A nanobody against a Burkholderiales type III secretion protein

The starting design is a 124-residue nanobody, modelled with its three CDR loops and part of its framework against a helical face of a type III secretion protein from Burkholderiales. The target sequence may be only one domain of that protein.

Target: MSSNQNPVLQSLRSLTKKFDASTDGIADFQRRQTNGEQPDPEEFTRLLSQQSVTHSAMNAQFSLLQKPLKTVLNETR

Starting design: QVKLEESGGGLVQAGGSLRLSCAASERTFNLLAVAWFRQAPGAEREFVAVINPDGGITYYADSVKGRFTISRDNAKVTVYLQMNNLKREDTAVYFCAVPRLDLGGPSPRYKTYWGQGTQVTVSS

The predicted pose of the binder on its target:
């Protein structure tokens, strides 16, 4: 993979961190619920949405790596 | 921007059933978890149920477990709440809600977008 200067790869790294954080938060919510705690369901709703949105954005960024970067940037503007 | 429209409320006798719908105009709704909340007069808004975007994860408040079922049909851009064995305590205005993620600031901000609500009244 190229250096950290590639903007698509930088975006993918950032999105992956957010995706992983939301996945970990979802698992933590479910574990606390199973243990009889009352975790915040609004937070759960946000984590579920964040996971889906970041996953969709990651797929879009990955598709950019398969096209000439110049052409894709013009189309996404 | 997601516009939410609840429907399906009404007057029903205890033990009866209703199905609420939360419809959206934008297909980006299909990427969001959707929750139902309810608010009885003079009370705080109370969580009811939530469904993730593909429908594989659901979660219910203890007070409705086993009686209510949340589902979605992404082709119709709609989330449903099937309410069975209704009780007087279920009387409330029901709201669907989606969180909006704002990732642009120094800290992520979450703002919940609510529909206008649909009234459910359970008589005995």
């Amino acid at each position: 993979m190229s250096s950290n200067q590639n903007p698509v790869l930088q975006s993918l790294r950032s999105l992956t961190k957010k995706f992983d954080a939301s996945t970990d938060g979802i698992a933590d919510f479910q574990r606390r619920q199973t243990n009889g705690e009352q975790p915040d369901p609004e937070e759960f709703t946000r984590l579920l949405s964040q996971q889906s949105v970041t996953h969709s954005a990651m797929n879009a960024q990955f598709s950019l790596l398969q096209k000439p970067l110049k052409t894709v940037l013009n189309e996404t503007r | 921007q997601v516009k939410l429209e609840e429907s399906g409320g009404g007057l029903v006798q205890a033990g009866g059933s209703l199905r609420l719908s939360c419809a959206a105009s934008e297909r980006t709704f299909n990427l969001l978890a959707v929750a139902w909340f309810r608010q009885a007069p003079g009370a705080e808004r109370e969580f009811v149920a939530v469904i993730n975007p593909d429908g594989g994860i659901t979660y219910y408040a203890d007070s409705v477990k086993g009686r209510f079922t949340i589902s979605r049909d992404n082709a119709k851009v709609t989330v449903y709440l099937q309410m069975n064995n209704l009780k007087r305590e279920d009387t409330a205005v029901y709201f669907c809600a989606v969180p909006r993620l704002d990732l642009g600031g120094p800290s992520p901000r979450y703002k919940t977008y609510w529909g206008q609500g649909t009234q459910v009244t359970v008589s005995s």

Residues are numbered sequentially along each chain, not by an antibody scheme. CDR1 makes backbone hydrogen bonds to the target's S49 and S52, CDR2 covers its F44 and L48, and CDR3 lies along its R46, S49 and Q50. The framework reaches the target's P41 and E42. All structures and binding outcomes here are computed, not measured. Mutations are always in the nanobody, and each design is compared with the reference, the best design so far.

The first design carries P99Q in CDR3, where the proline rests against the target's T45, R46 and S49. Predicted affinity falls, and the complex cannot be modelled reliably. A long, flexible polar side chain may fit this spot poorly, but there are no dependable contacts to check.

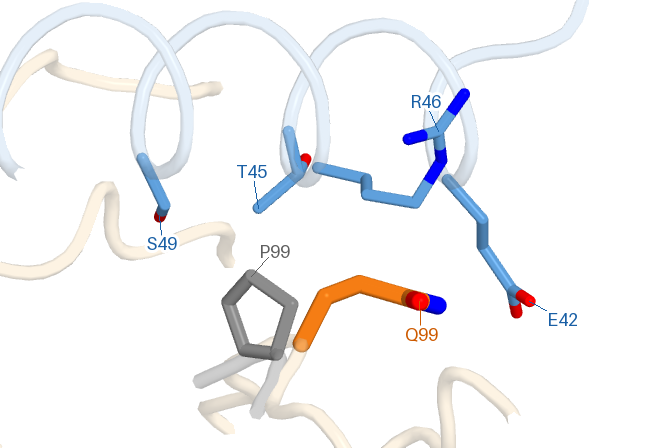
P99Q beside the target's E42, T45, R46 and S49, with the old side chain gray, the new one orange and target residues blue. The close-ups each come from a single predicted structure, whose polar contacts are dashed; the description keeps to bonds found in a majority of the models.

The next combines L32F, A33F and L101F. L32 only grazes the target's S49 and V53, A33 sits against T45 and L48 with a backbone hydrogen bond to S49, and L101 touches S49 and Q50. Together they are predicted to impair binding severely, and no clear binding mode emerges. Crowding is plausible, especially at 33, where the backbone itself lies against the helix.

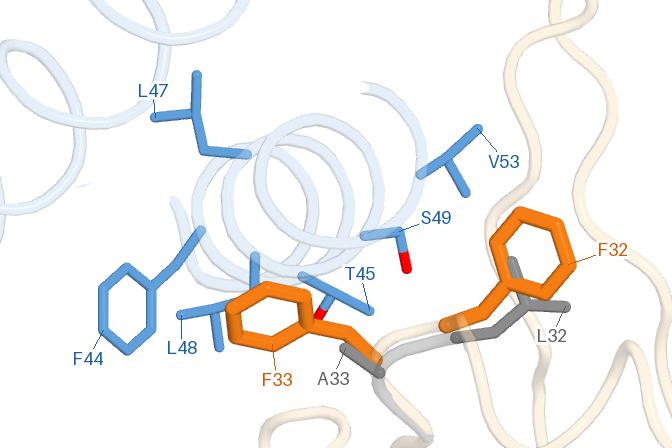
L32F and A33F laid onto the earlier pose, near the target's T45, L48, S49 and V53.

L31V and A33L change the CDR1 residues whose backbones bond to the target's S52 and S49. Predicted affinity falls sharply, with the nanobody's placement uncertain. Leucine, like phenylalanine, may be too large for position 33, though the valine could also contribute.

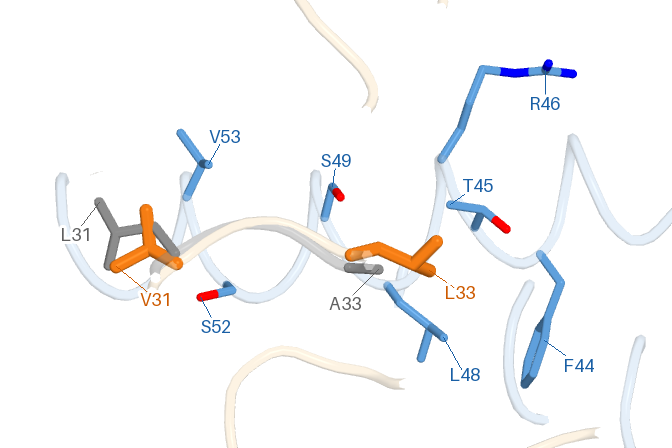
L31V and A33L laid onto the earlier pose, near the target's T45, L48, S49 and S52.

Another design makes L32S, Y59T and Y110D. L32 is marginal to the interface, Y59 lies against the target's F29, Q33 and F44, and Y110 leans on R46 while hydrogen-bonding to Q50. The set is predicted to impair binding and gives no trustworthy complex. Threonine may be too short to cover the target's phenylalanines, but its effect cannot be separated from the others.

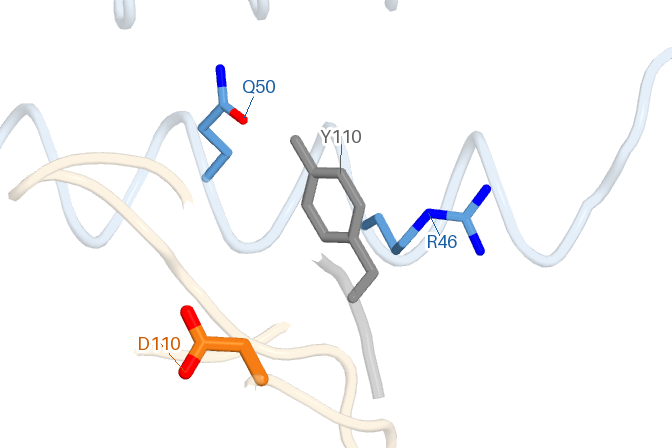
Y110D laid onto the earlier pose, with the target's R46 and Q50.

N52L, I57T and Y110F alter the residues touching the target's L48, F44 and the R46/Q50 pair, respectively. Here predicted affinity falls steeply, and the model settles on no firm arrangement. One possible cause is that CDR2, reshaped and more polar at 57, fits the target's hydrophobic patch less well.

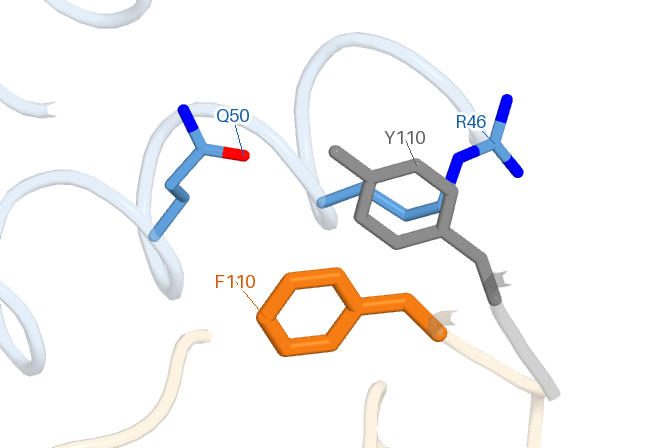
Y110F laid onto the earlier pose, beside the target's R46 and Q50.

Y59F removes the hydroxyl from the ring facing the target's F29, Q33 and F44, while L101I moves the branch point of the side chain against S49 and Q50. The pair is predicted to improve binding and becomes the reference. F59 keeps the tyrosine's partners and adds P41, whereas I101 touches only S49. A purely nonpolar ring may suit this largely hydrophobic patch, although either mutation could supply the gain.

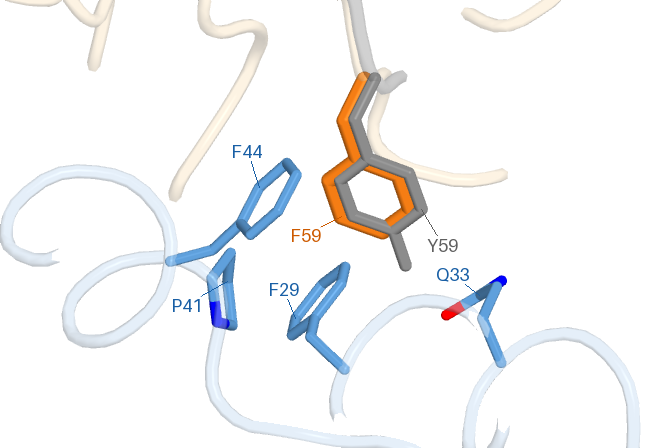
Y59F among the target's F29, Q33, P41 and F44.

On this background come L31S and N52K. L31 bonds to the target's S52 through its backbone and now also touches S56, and N52 contacts L48. A large fall in predicted affinity follows, without a dependable model of the complex. Placing a charged lysine against the target's leucine is a plausible cost, though it is not isolated.

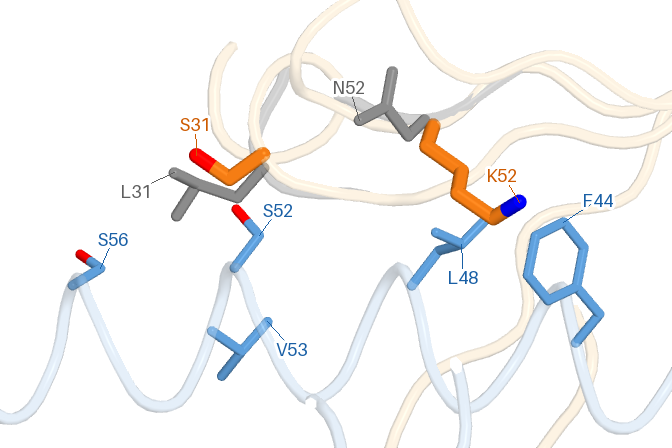
L31S and N52K laid onto the earlier pose, near the target's F44, L48, S52 and S56.

A33L is then paired with L103F. A33 nestles by the target's T45, L48 and S49, while L103 lies on V53 and T54 and bonds to K18 through its backbone. Predicted affinity falls sharply, and the placement is unresolved. Every enlargement of A33 has accompanied a large loss, which suggests a tight space, although each had companion mutations.

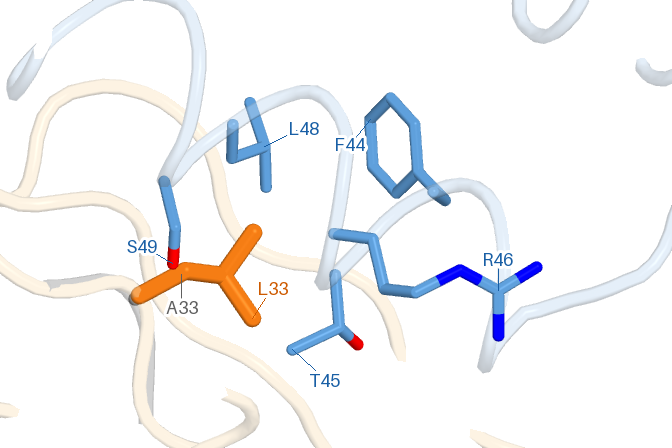
A33L laid onto the earlier pose, beside the target's T45, L48 and S49.

The following design brings together L31R, P99I and Y110A. In the reference, L31 meets the target's S52 and S56, P99 touches T45 and R46, and Y110 contacts R46 and hydrogen-bonds to Q50. Predicted affinity rises, and all three are carried forward. R31 keeps the backbone bond to S52, I99 keeps the proline's partners, and A110 still touches R46. The S56 contact and the Q50 bond are gone, so neither seems essential. I101 now reaches V53, hinting that CDR3 settles differently, but no single mutation can take the credit.

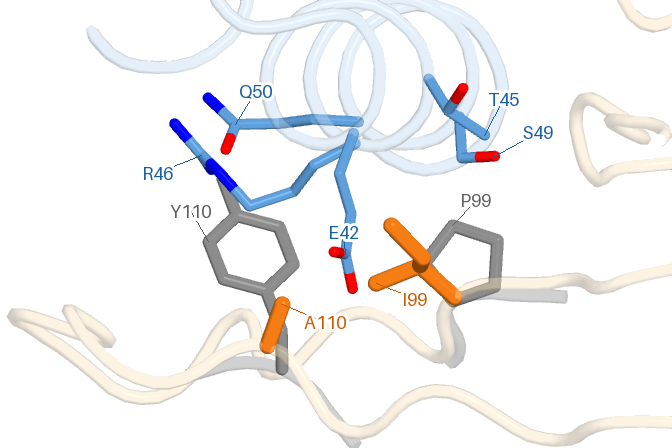
P99I and Y110A near the target's E42, T45, R46, S49 and Q50.

I101L, L103Y and A110S all fall in CDR3. I101 covers the target's S49, Q50 and V53, L103 meets K18, V53 and T54, and A110 touches R46. The combination is predicted to impair binding greatly. L101 and S110 merely brush R46, Y103 has no lasting contact, and R31 loses its bond to the target's S52. The loop appears to have lost its seat, perhaps because the tyrosine does not fit where leucine did.

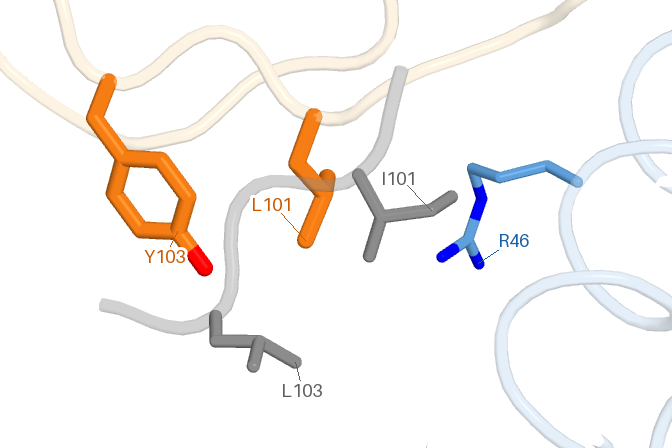
I101L and L103Y with the target's R46, the old binder laid onto the new pose.

R100D reverses the charge of a CDR3 residue that makes no consistent contact with the target. This is predicted to improve binding, and the design becomes the reference. D100 also stays clear of the target, but neighbouring I99 gains a backbone hydrogen bond to the target's S49. The effect is probably indirect, through loop shape or a more favourable charge for a face bearing K18 and R46.

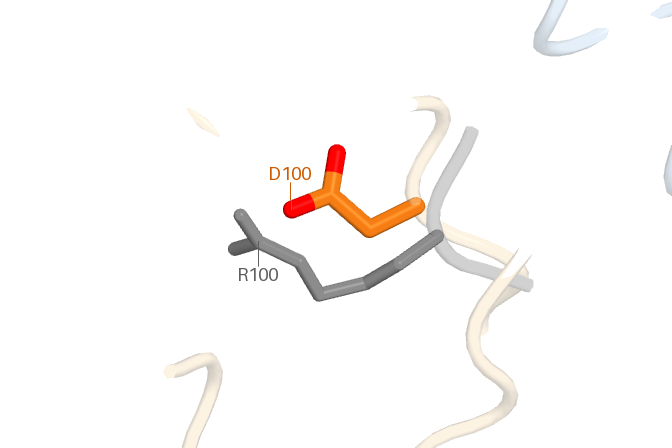
R100D, with no target residue close enough to be drawn.

I101Y puts an aromatic ring where isoleucine lies against the target's S49, Q50 and V53. Predicted affinity falls a long way. Yet Y101 keeps those partners and hydrogen-bonds to Q50 and the backbone of R46. The nanobody's F37 and F59 gain contact with the target's E42 and P41, while A110 leaves R46. These contacts do not explain so large a loss, though the ring may strain the loop's fit.

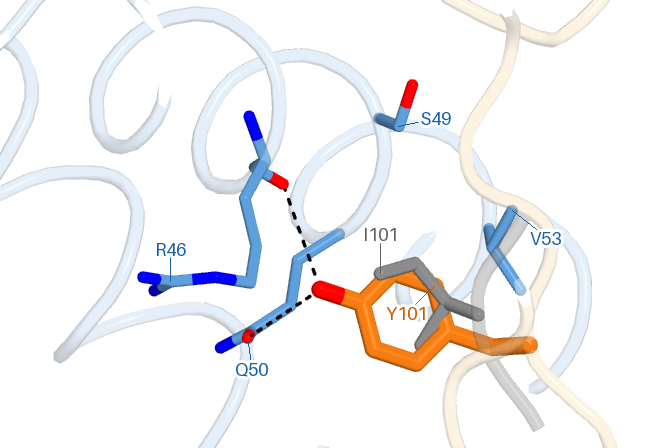
I101Y with the target's R46, S49, Q50 and V53.

P53N replaces the CDR2 proline that rests on the target's S52. Predicted affinity is essentially unchanged, so the reference stays. N53 keeps the contact and adds a hydrogen bond to S52, and the nanobody's F37 touches the target's E42. The new bond may simply offset the cost of taking polar groups out of water.

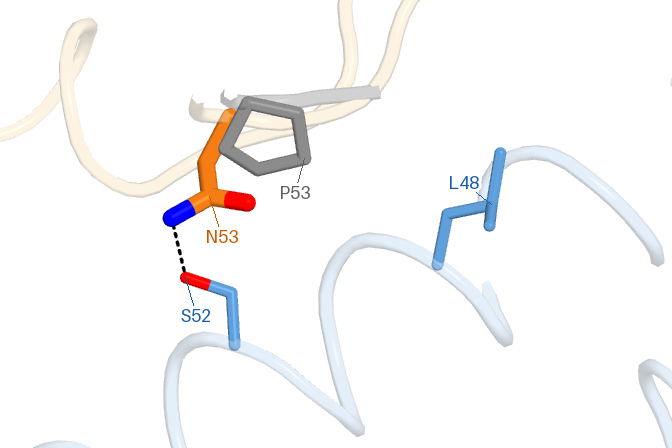
P53N next to the target's L48 and S52.

F59M exchanges the ring on the target's F29, Q33 and F44 for a flexible nonpolar chain. Predicted affinity holds about level, and F59 is retained. M59 keeps F29 and F44 and trades Q33 for P41, suggesting that hydrophobic bulk matters more here than aromaticity.

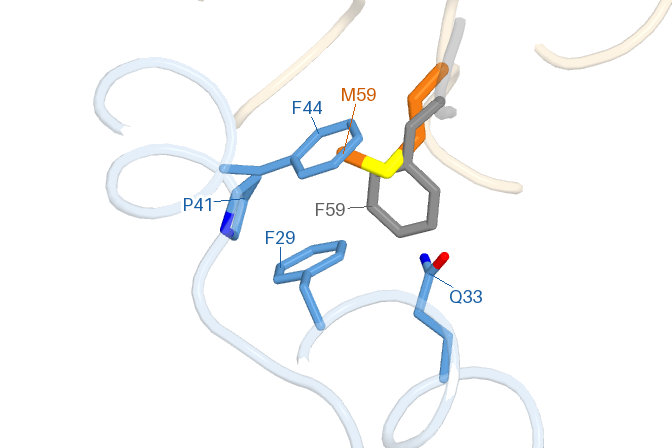
F59M among the target's F29, Q33, P41 and F44.

I57L, I101V and L103E change residues lying, in turn, on the target's F44 and L48, on S49, Q50 and V53, and on V53 and T54. The design is predicted to impair binding heavily. L57 and V101 keep their partners, while E103 gives up T54 and bonds to K18 through its backbone. The nanobody's F37 gains the target's E42, but I99 loses its bond to S49 and P108 leaves K18. A carboxylate beside V53 may unsettle CDR3, though the other mutations could share the blame.

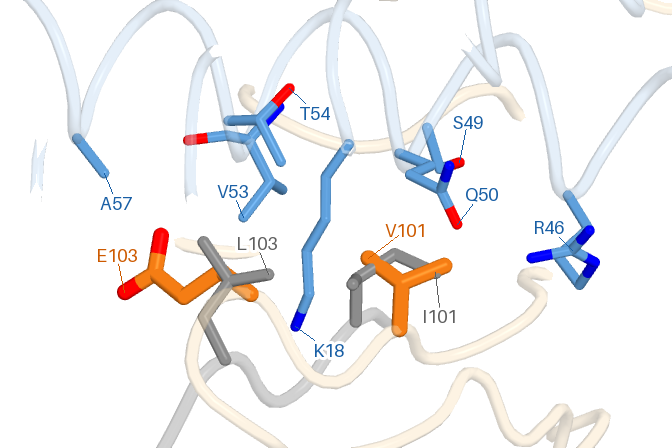
I101V and L103E near the target's K18, S49, Q50, V53 and T54.

I99N replaces a residue that touches the target's E42, T45 and R46 and bonds to S49 through its backbone. Predicted affinity scarcely moves, and the reference is kept. N99 retains only R46, L103 loses the target's T54, and F37 picks up E42. The contacts do not explain why this costs so little, but position 99 evidently need not be hydrophobic.

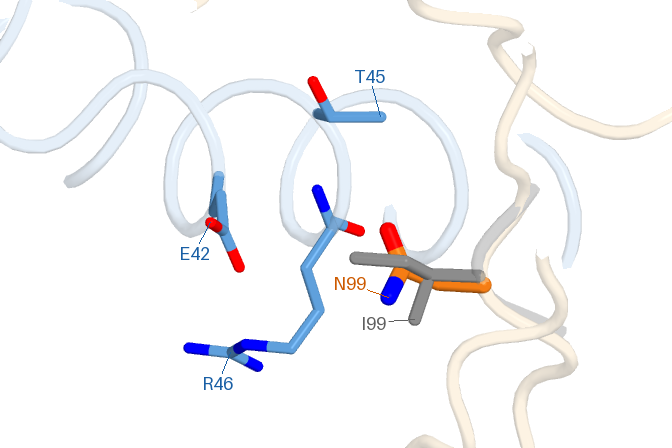
I99N beside the target's E42, T45 and R46.

The best design overall is the one completed by R100D, which also carries L31R, Y59F, P99I, L101I and Y110A. Its predicted affinity is far above that of the start, although its modelled interface is only moderately confident.

Final design: QVKLEESGGGLVQAGGSLRLSCAASERTFNRLAVAWFRQAPGAEREFVAVINPDGGITFYADSVKGRFTISRDNAKVTVYLQMNNLKREDTAVYFCAVIDIDLGGPSPRAKTYWGQGTQVTVSS

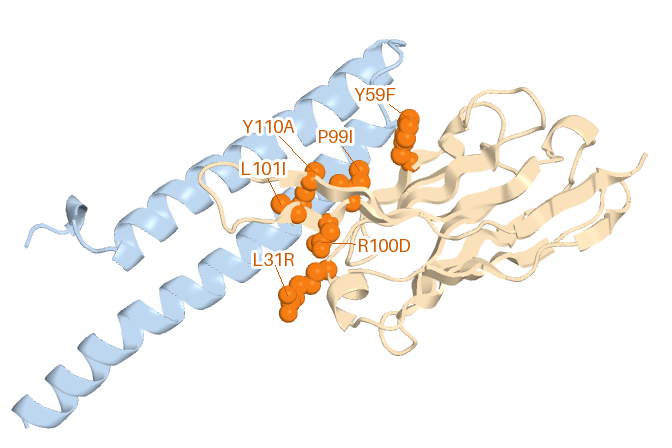
The final complex, with the target pale blue, the nanobody pale orange and the side chains that differ from the start as orange spheres.

The predictions favor a nanobody that holds CDR1 close to the helix, with the backbones of residues 31 and 33 bonded to the target's S52 and S49, and alanine kept at 33. Over the target's F29, F44 and L48, they favor nonpolar cover from V50, I57 and either phenylalanine or methionine at 59. N52 is best left in place, since both replacements came in much poorer designs.

In CDR3, they favor aliphatic side chains on the target's S49 to T54, namely isoleucine at 101 and leucine at 103, with aspartate over arginine at 100. There is more latitude at 99, which takes isoleucine or asparagine, and at 53, which takes proline or asparagine. Alanine can suffice at 110. Tyrosine at 101 and, on the starting background, glutamine at 99 are disfavored on their own. Bulk at 33 and aromatic or acidic residues at 103 also look worth avoiding, though that evidence comes only from combinations. Extra side-chain hydrogen bonds to this face do not, by themselves, raise predicted affinity.